# Editing an antibody Fv against a conger eel galectin

The target is a galectin from Conger conger, possibly one domain of it: MTVEFKNMSFKSGMELKVTGSPNKNASRFVIEVRESDENIALHFTPTFCGVIIMNSMKDGVWGEEVRSSHFPYQCLQEFVVTITFTDTAFYINLHDGHMLEFPNRLQKMRYDFIKIFDDVKVNGMDMK

The starting binder is an antibody Fv: VH: QVQLVQSGGEVKKPGASVKVSCKASGYTFTKRPLSWVRQAPGQGLEWMGWIFALLGFTNYEQKFQGRVTMTTDTSTGTAYMELRSLTSDDTAVYYCARNKNHKDTVSIFHEFDVWGQGTTVTVSS VL: DIQLTQSPDSLAVSLGERATINCKSSQSLLDFVKGKNELAWYQQKPGQPPKLLIYWASTRASGVPDRFSGSGSGTDFTLTISSLQAEDVAVYYCQQYYSAPYTFGGGTKVDIK

The two are predicted to dock like this:
């Protein structure tokens, strides 16, 4: 599934809450907070080998990967993830007792595009 | 120096609520999770949940979900834990504890490096 | 939920002798990305809050004397006090921070024989 949200005006301090269900036999799913196709502030990728991989893209060039072994996802099971950011970092609440920190390498205070794709069904998205 | 100072002990009747405060000093209060842990008389330690003040995120242990509310006042650097519908089983010492943040890790929840002095809550008829 | 089982429940050791405390986890605490076990040890003296001794299973916290050491990996962990001092009389708790709920062991009371 691919869902793209444009003109979102996701500003620093707001919460982006995504509710979804990974597909049967999921390999990975991706949530992106983007400025453009070439500038991705957060590329958040749970991979079903049991690791979350996060990165950014600046002017078409991927940055250094950040990995986490805290992996609360199961195929067909509904999850919630909540994302917010400051000028320096994204904070990702996994709702399993863990929260992840990833640097805001683009250093923008607003991102207009959200993209959610690959092996996931999006059940809801709320921003407040 | 990093310090967590808690409010004084309280005696409550069953069915009441208690709100314990924890004032933090000596570090950036908003950038670290703060946990609440309790210890019944003669018993071990039980984690209740954490709050991350920067974002207002909370994470509650399931048995307390619906009875506990954790809040912060960032202007004073104070955390609060309110436990409702008290029973005698809630008689305990309640601690606030700071989660350590390790520079080379991505998760911001780790072991408890600083503890408050504890607040005794007694629930009796 | 991850259960932590401590043994023994109590232990009496002569001054200057070795004290050994075991903690067993119902599942692995190894964070395979960091290569670290997410287990801590705390000391609690009567009327005091817990004090952090060891984190990542084997790393001493700042200011903790060298006689305290942690070892183990995966599911089996040990706290060792190599030469027991009078001030080491306390209850010792292991704690996992691998996944919520963040559970503690039942405690081990260490006394002087």
């Amino acid at each position: 599934m691919t869902v793209e949200f444009k003109n979102m005006s996701f500003k620093s301090g707001m919460e982006l809450k995504v509710t979804g269900s990974p597909n049967k036999n999921a390999s990975r799913f991706v949530i992106e907070v983007r400025e453009s196709d070439e500038n991705i502030a957060l590329h958040f990728t749970p991979t079903f080998c049991g690791v979350i991989i996060m990165n950014s893209m600046k002017d078409g060039v991927w940055g250094e990967e950040v990995r986490s072994s805290h992996f609360p996802y199961q195929c067909l099971q509904e999850f919630v993830v909540t994302i917010t950011f400051t000028d320096t970092a994204f904070y990702i609440n996994l709702h399993d007792g863990h929260m992840l920190e990833f640097p805001n390498r683009l250093q923008k205070m607003r991102y207009d595009f959200i993209k959610i794709f690959d092996d996931v069904k999006v059940n809801g998205m709320d921003m407040k | 120096q990093v310090q967590l100072v808690q409010s004084g002990g309280e005696v409550k009747k069953p069915g009441a609520s208690v709100k314990v405060s924890c004032k933090a000093s000596g570090y950036t209060f908003t950038k670290r999770p703060l946990s609440w842990v309790r210890q019944a008389p003669g018993q071990g330690l039980e984690w209740m949940g954490w709050i991350f003040a920067l974002l207002g995120f909370t994470n509650y242990e399931q048995k307390f979900q619906g009875r506990v509310t954790m809040t912060t006042d960032t202007s004073t650097g104070t955390a609060y834990m309110e436990l409702r519908s008290l029973t005698s089983d809630d008689t305990a010492v309640y601690y606030c504890a700071r989660n350590k943040n390790h520079k080379d890790t991505v998760s911001i929840f780790h072991e408890f490096d600083v503890w408050g002095q504890g607040t005794t809550v007694t629930v009796s008829s | 939920d991850i259960q932590l089982t401590q043994s023994p429940d109590s232990l009496a050791v002569s001054l200057g002798e070795r004290a050994t405390i075991n903690c067993k986890s119902s599942q692995s605490l190894l964070d395979f990305v960091k290569g670290k076990n997410e287990l801590a040890w705390y000391q609690q003296k009567p009327g005091q809050p817990p004090k952090l001794l060891i984190y990542w299973a084997s790393t001493r916290a700042s200011g903790v004397p060298d006689r305290f050491s942690g070892s183990g990996s995966g599911t089996d962990f040990t706290l060792t006090i190599s030469s027991l001092q009078a001030e080491d009389v306390a209850v010792y708790y292991c704690q996992q921070y691998y996944s919520a709920p963040y559970t503690f062991g039942g405690g081990t009371k260490v006394d002087i024989k």

The site lies mostly on strands, which contribute E15, M54, V66 to S68, T82, T84, Y91 to N93 and M99 to E101. Loops add S69, H70 and D96 to H98. Numbering runs sequentially along each chain. Binder residues always carry "heavy" or "light", and bare residue names belong to the target.

Every structure and outcome here is a model's prediction, not a laboratory measurement. Each round edits the template, the best design so far, and is judged against it.

## Around Y91, M99 and H70

Q: Heavy F52, in CDR-H2, rests against Y91 and M99, while light Y97, in CDR-L3, only grazes H98. What does heavy F52W/light Y97Q do?

A: The pair is predicted to be damaging, and the template stays. The variant cannot be placed reliably on the target. Tryptophan may be too bulky here, or the lost tyrosine may have supported the loops, but we cannot separate the two.

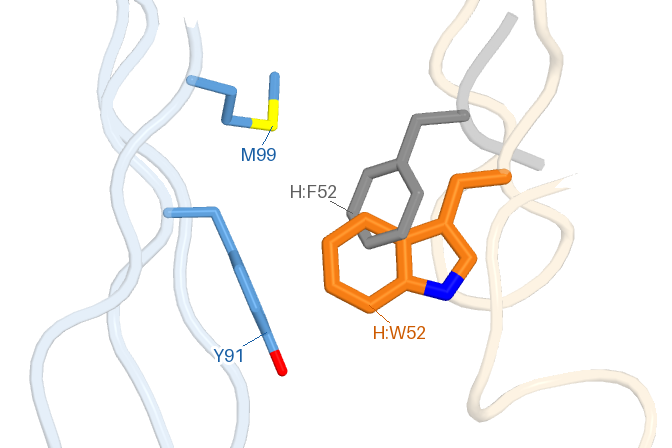
Heavy F52W beside Y91 and M99, with the old side chain gray, the new one orange and target residues blue. Dashes in these pictures mark polar contacts in a single prediction; some don't hold up in repeat predictions, and the text doesn't count them.

Q: Heavy I108, in CDR-H3, lies against M99 and shares a backbone hydrogen bond with it. How does heavy I108F fare?

A: It is predicted to be tolerated, with no clear change, so it is not kept. The ring preserves both interactions and reaches Y91 and E101, while heavy V106 loses touch with L100. The new packing may simply offset the old.

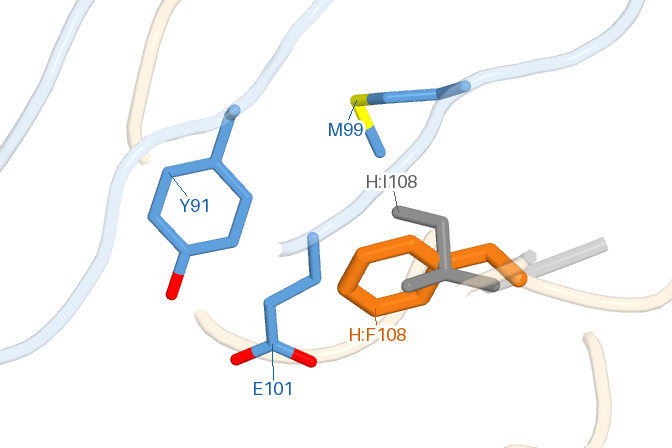
Heavy I108F with Y91, M99 and E101.

Q: Light E38, in CDR-L1, hydrogen-bonds to H70. What follows from light E38T?

A: The prediction is about level, and the template stands. The shorter threonine makes no lasting contact. Light Y98 and light Y102 also lose their bonds to H98, though heavy S107 now packs against it. The bond to H70 appears dispensable.

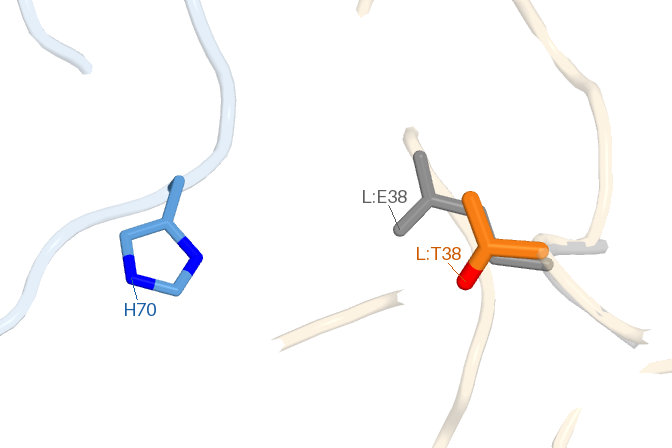
Light E38T near H70.

## CDR-H3 and its neighbours

Q: Heavy S107 hydrogen-bonds to H98, heavy I108 sits on M99, and light F32 leans on S69. What about heavy S107W/heavy I108V/light F32V?

A: This is a large predicted loss, and the edits are dropped. No dependable bound structure emerges. Tryptophan could crowd a small polar site while the two valines offer less surface, but no single edit can be blamed.

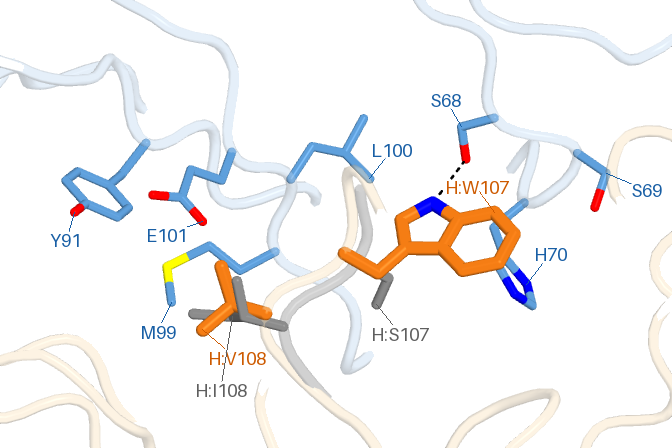
Heavy S107W and heavy I108V with S68 to H70, Y91 and M99 to E101.

Q: Heavy V106 touches V66, S68 and L100, and its backbone bonds to that of E101. What happens with heavy V106P?

A: Proline is predicted to be advantageous and enters the template. It keeps those contacts and adds M54, although light Y102 loses its bond to H98. Proline has no backbone NH, so the bond to E101 must use its carbonyl. The ring probably fits this largely nonpolar patch well and may also stiffen the loop.

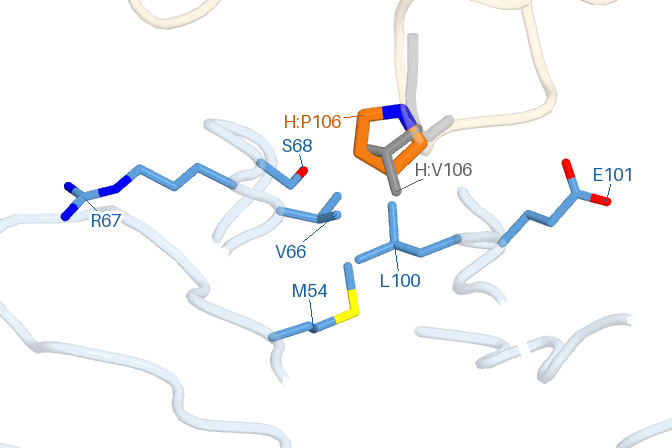
Heavy V106P among M54, V66 to S68, L100 and E101.

Q: Heavy W50 covers G97 and M99 and bonds to the G97 backbone. Heavy P106 has the contacts just described, and light Y97 now bonds to H98 through its backbone. How does heavy W50Q/heavy P106L/light Y97T compare?

A: It is predicted to be severely damaging, so the template holds. The binding position becomes uncertain. Removing two aromatic side chains and the proline could cost both packing and loop shape, in unknown shares.

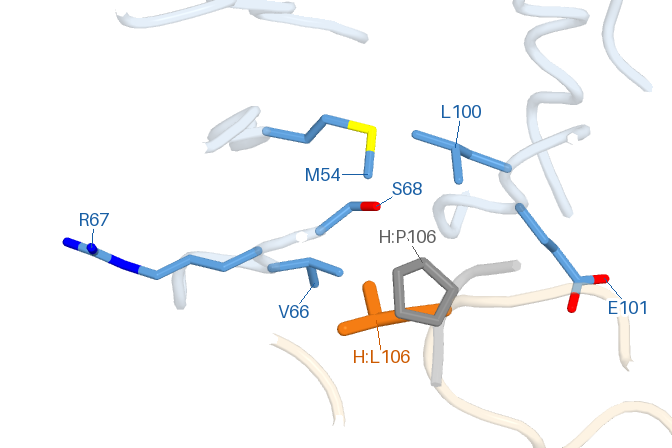
Heavy P106L, laid onto the earlier design's pose, with M54, V66 to S68, L100 and E101.

## CDR-H2 and the polar rim

Q: Heavy F57 spreads across E15, T82, T84, N93 and M99. Where does heavy F57G leave us?

A: With a predicted loss, and the same template. Glycine holds no steady contact. Heavy N59 picks up G97 and heavy I108 reaches Y91 and L100, but these apparently cannot replace a ring lying across the strands.

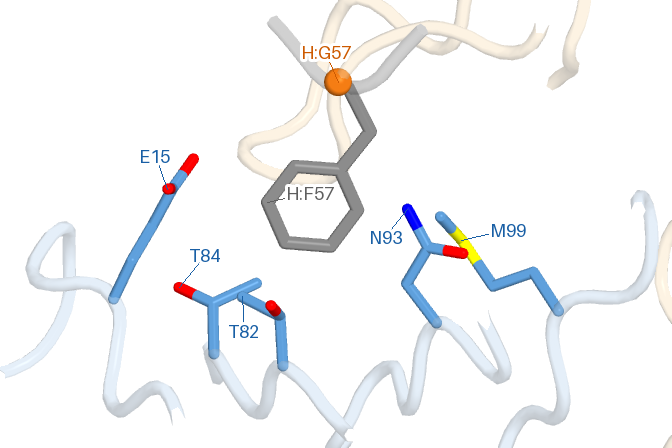
Heavy F57G with E15, T82, T84, N93 and M99.

Q: Heavy F52 rests on Y91 and M99, light D31 hydrogen-bonds to S69, and the light Y98 backbone bonds to H98. What comes of heavy F52S/light D31F/light Y98F?

A: A large loss is predicted, and none of the three is kept. The model finds no convincing placement. Serine gives up aromatic packing, and phenylalanine cannot reproduce aspartate's hydrogen bond, so there are at least two plausible causes.

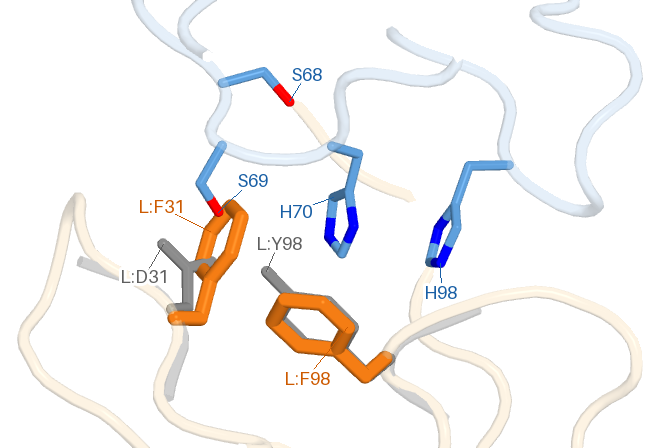
Light D31F and light Y98F, laid onto the earlier design's pose, with S68 to H70 and H98.

Q: Heavy F57 still spans the patch from E15 to M99, and heavy S107 still bonds to H98. What is the effect of heavy F57W/heavy S107D?

A: The pair gives a large predicted gain and joins the template. Heavy W57 trades T82 for Y91 and I92 and adds a hydrogen bond to E15. Heavy D107 bonds to both S68 and H98 and packs against the histidine. Nearby, heavy P106 swaps L100 for R67, heavy N59 meets G97, and light Y98 loses its bond.

Tryptophan offers a broad face with an NH donor, and aspartate can accept bonds from two partners. Both seem well matched, but the credit belongs to the pair.

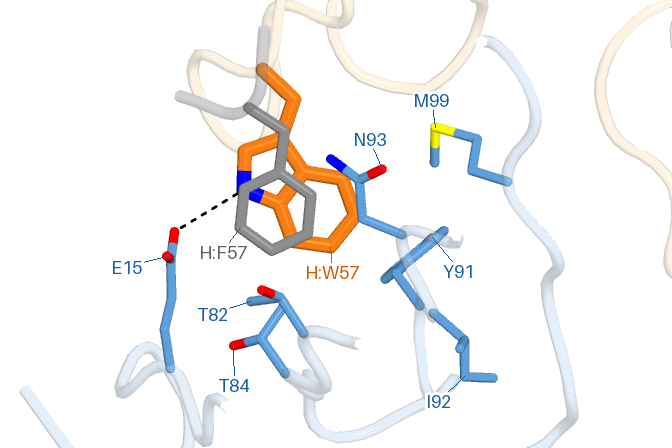
Heavy F57W with E15, T82, T84, Y91 to N93 and M99.

## Around G97 and E101

Q: Heavy P106 now touches M54 and V66 to S68, keeping its backbone bond to E101. Light A100, in CDR-L3, touches G97. What does heavy P106I/light A100G bring?

A: It is predicted to be strongly damaging and is set aside. Isoleucine retains every proline contact and also packs on E101, while glycine loses G97. These contacts hardly explain so large a drop. Both edits allow more backbone motion, which may be the cost.

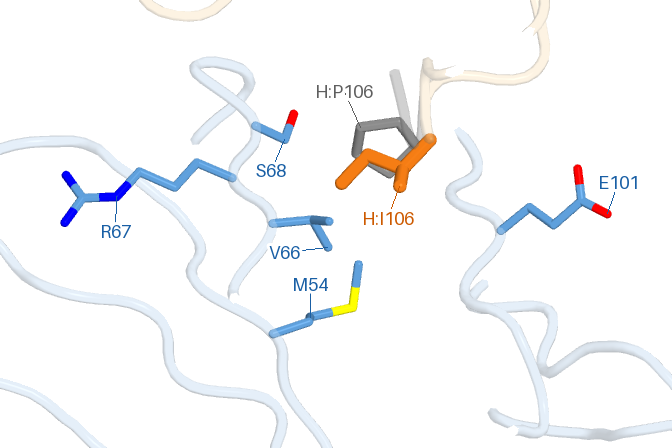
Heavy P106I with M54, V66 to S68 and E101.

Q: Heavy W50 bonds to the G97 backbone and covers G97 and M99, and light D31 bonds to S69. How does heavy W50L/light D31L turn out?

A: The predicted loss is large, leaving the template unchanged. Heavy L50 merely brushes M99, and light L31 touches S69 without bonding. Heavy W57, heavy N59 and light V33 each lose a contact, though heavy D107 gains L100. Leucine's side chain cannot hydrogen-bond, which probably matters at one or both sites.

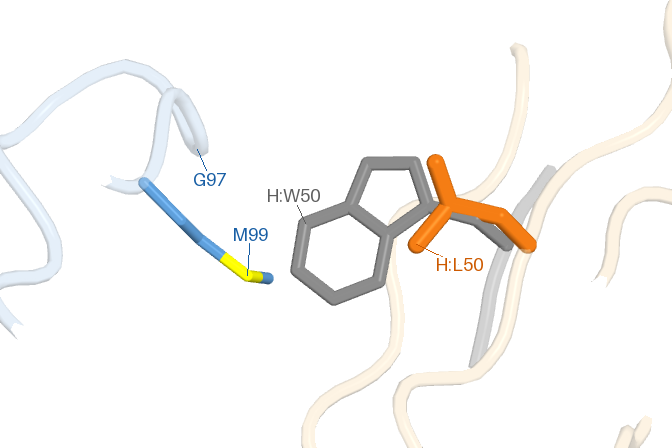
Heavy W50L with G97 and M99.

Q: Heavy H110, in CDR-H3, has no persistent contact with the target. What should we expect of heavy H110N?

A: It is predicted to be very damaging and is not adopted. Asparagine makes no steady contact either, but its neighbours change. Heavy W50 loses its bond to G97, heavy N59 leaves G97, and heavy D107 stops packing on H98, while heavy P106 regains L100. The histidine probably helps position the residues that do touch.

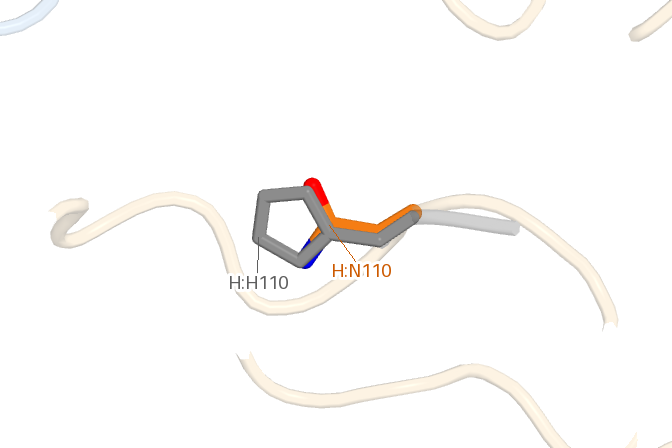
Heavy H110N, with no target residue close enough to be drawn.

Q: Heavy N101 and heavy D104, both in CDR-H3, lack steady contacts. Heavy I108 by now touches Y91 and M99 to E101, with its backbone bond to M99. What does heavy N101R/heavy D104N/heavy I108F do?

A: The set is predicted to be advantageous and becomes the template. Heavy R101 forms a salt bridge with the target's E101, heavy N104 remains out of contact, and heavy F108 keeps isoleucine's partners. Heavy H110 now bonds to the G97 backbone and heavy D107 touches L100, while heavy W57 stops packing on E15 but still bonds to it.

Heavy I108F alone was neutral on an earlier template, so a more positive loop beside E101 is a likely explanation, though it is not tested separately.

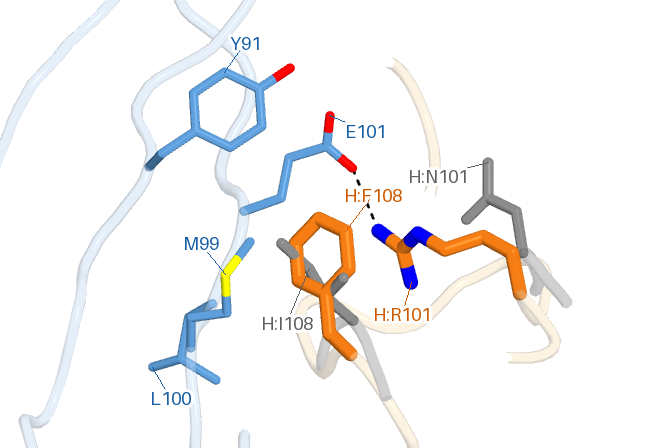
Heavy I108F and heavy N101R with Y91 and M99 to E101.

Q: Heavy W57 bonds to E15 and covers T84, Y91 to N93 and M99. Heavy F108 lies on Y91 and M99 to E101, and light Y102 bonds to the G97 backbone. What results from heavy W57E/heavy F108E/light Y102H?

A: The result is a large predicted loss, and the template is retained. No trustworthy complex is modelled. The glutamates replace rings with negative charges near E15 and E101, plausibly adding repulsion to lost packing. The histidine's part is unknown.

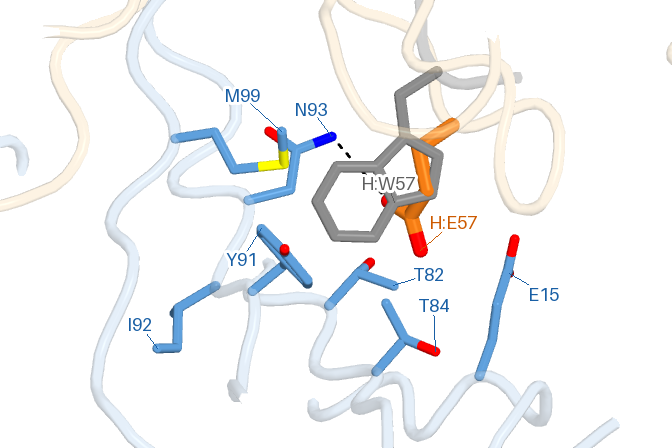
Heavy W57E with E15, T82, T84, Y91 to N93 and M99.

## The whole interface

The best design carries heavy F57W/N101R/D104N/V106P/S107D/I108F and the original light chain: VH: QVQLVQSGGEVKKPGASVKVSCKASGYTFTKRPLSWVRQAPGQGLEWMGWIFALLGWTNYEQKFQGRVTMTTDTSTGTAYMELRSLTSDDTAVYYCARNKRHKNTPDFFHEFDVWGQGTTVTVSS VL: DIQLTQSPDSLAVSLGERATINCKSSQSLLDFVKGKNELAWYQQKPGQPPKLLIYWASTRASGVPDRFSGSGSGTDFTLTISSLQAEDVAVYYCQQYYSAPYTFGGGTKVDIK

It shows a large predicted gain over the start, and its interface is modelled with confidence.

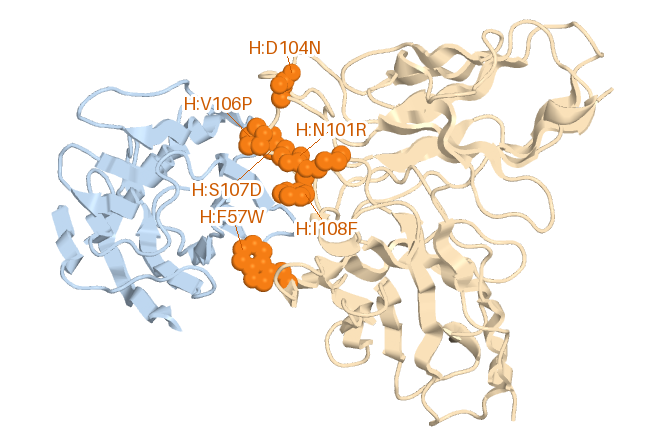
The final complex, with the target pale blue, the binder pale orange and the side chains that differ from the start as orange spheres.

## What this target wants

The predictions favor broad nonpolar cover over Y91 and M99. Heavy W50, F52 and W57 supply rings, flanked by heavy L54 and L55, and the two tryptophans add hydrogen bonds to G97 and E15. Heavy 108 accepts isoleucine or phenylalanine.

In CDR-H3, they favor backbone bonds to M99 and E101, with proline at heavy 106 against M54 and V66. Heavy H110 is worth keeping even when it appears to touch nothing. Aspartate at heavy 107, facing S68 and H98, and arginine at heavy 101, facing E101, also look suitable, though each arrives with other edits. On the light chain, D31 and Y102 provide bonds to S69 and G97, while the bond from light E38 to H70 seems optional.

The clearest single-edit warnings are against glycine at heavy 57 and asparagine at heavy 110. Combined edits also argue, less specifically, against replacing heavy W50, heavy F52, heavy P106 or light D31, putting a bulky ring at heavy 107, or placing acids at heavy 57 and 108.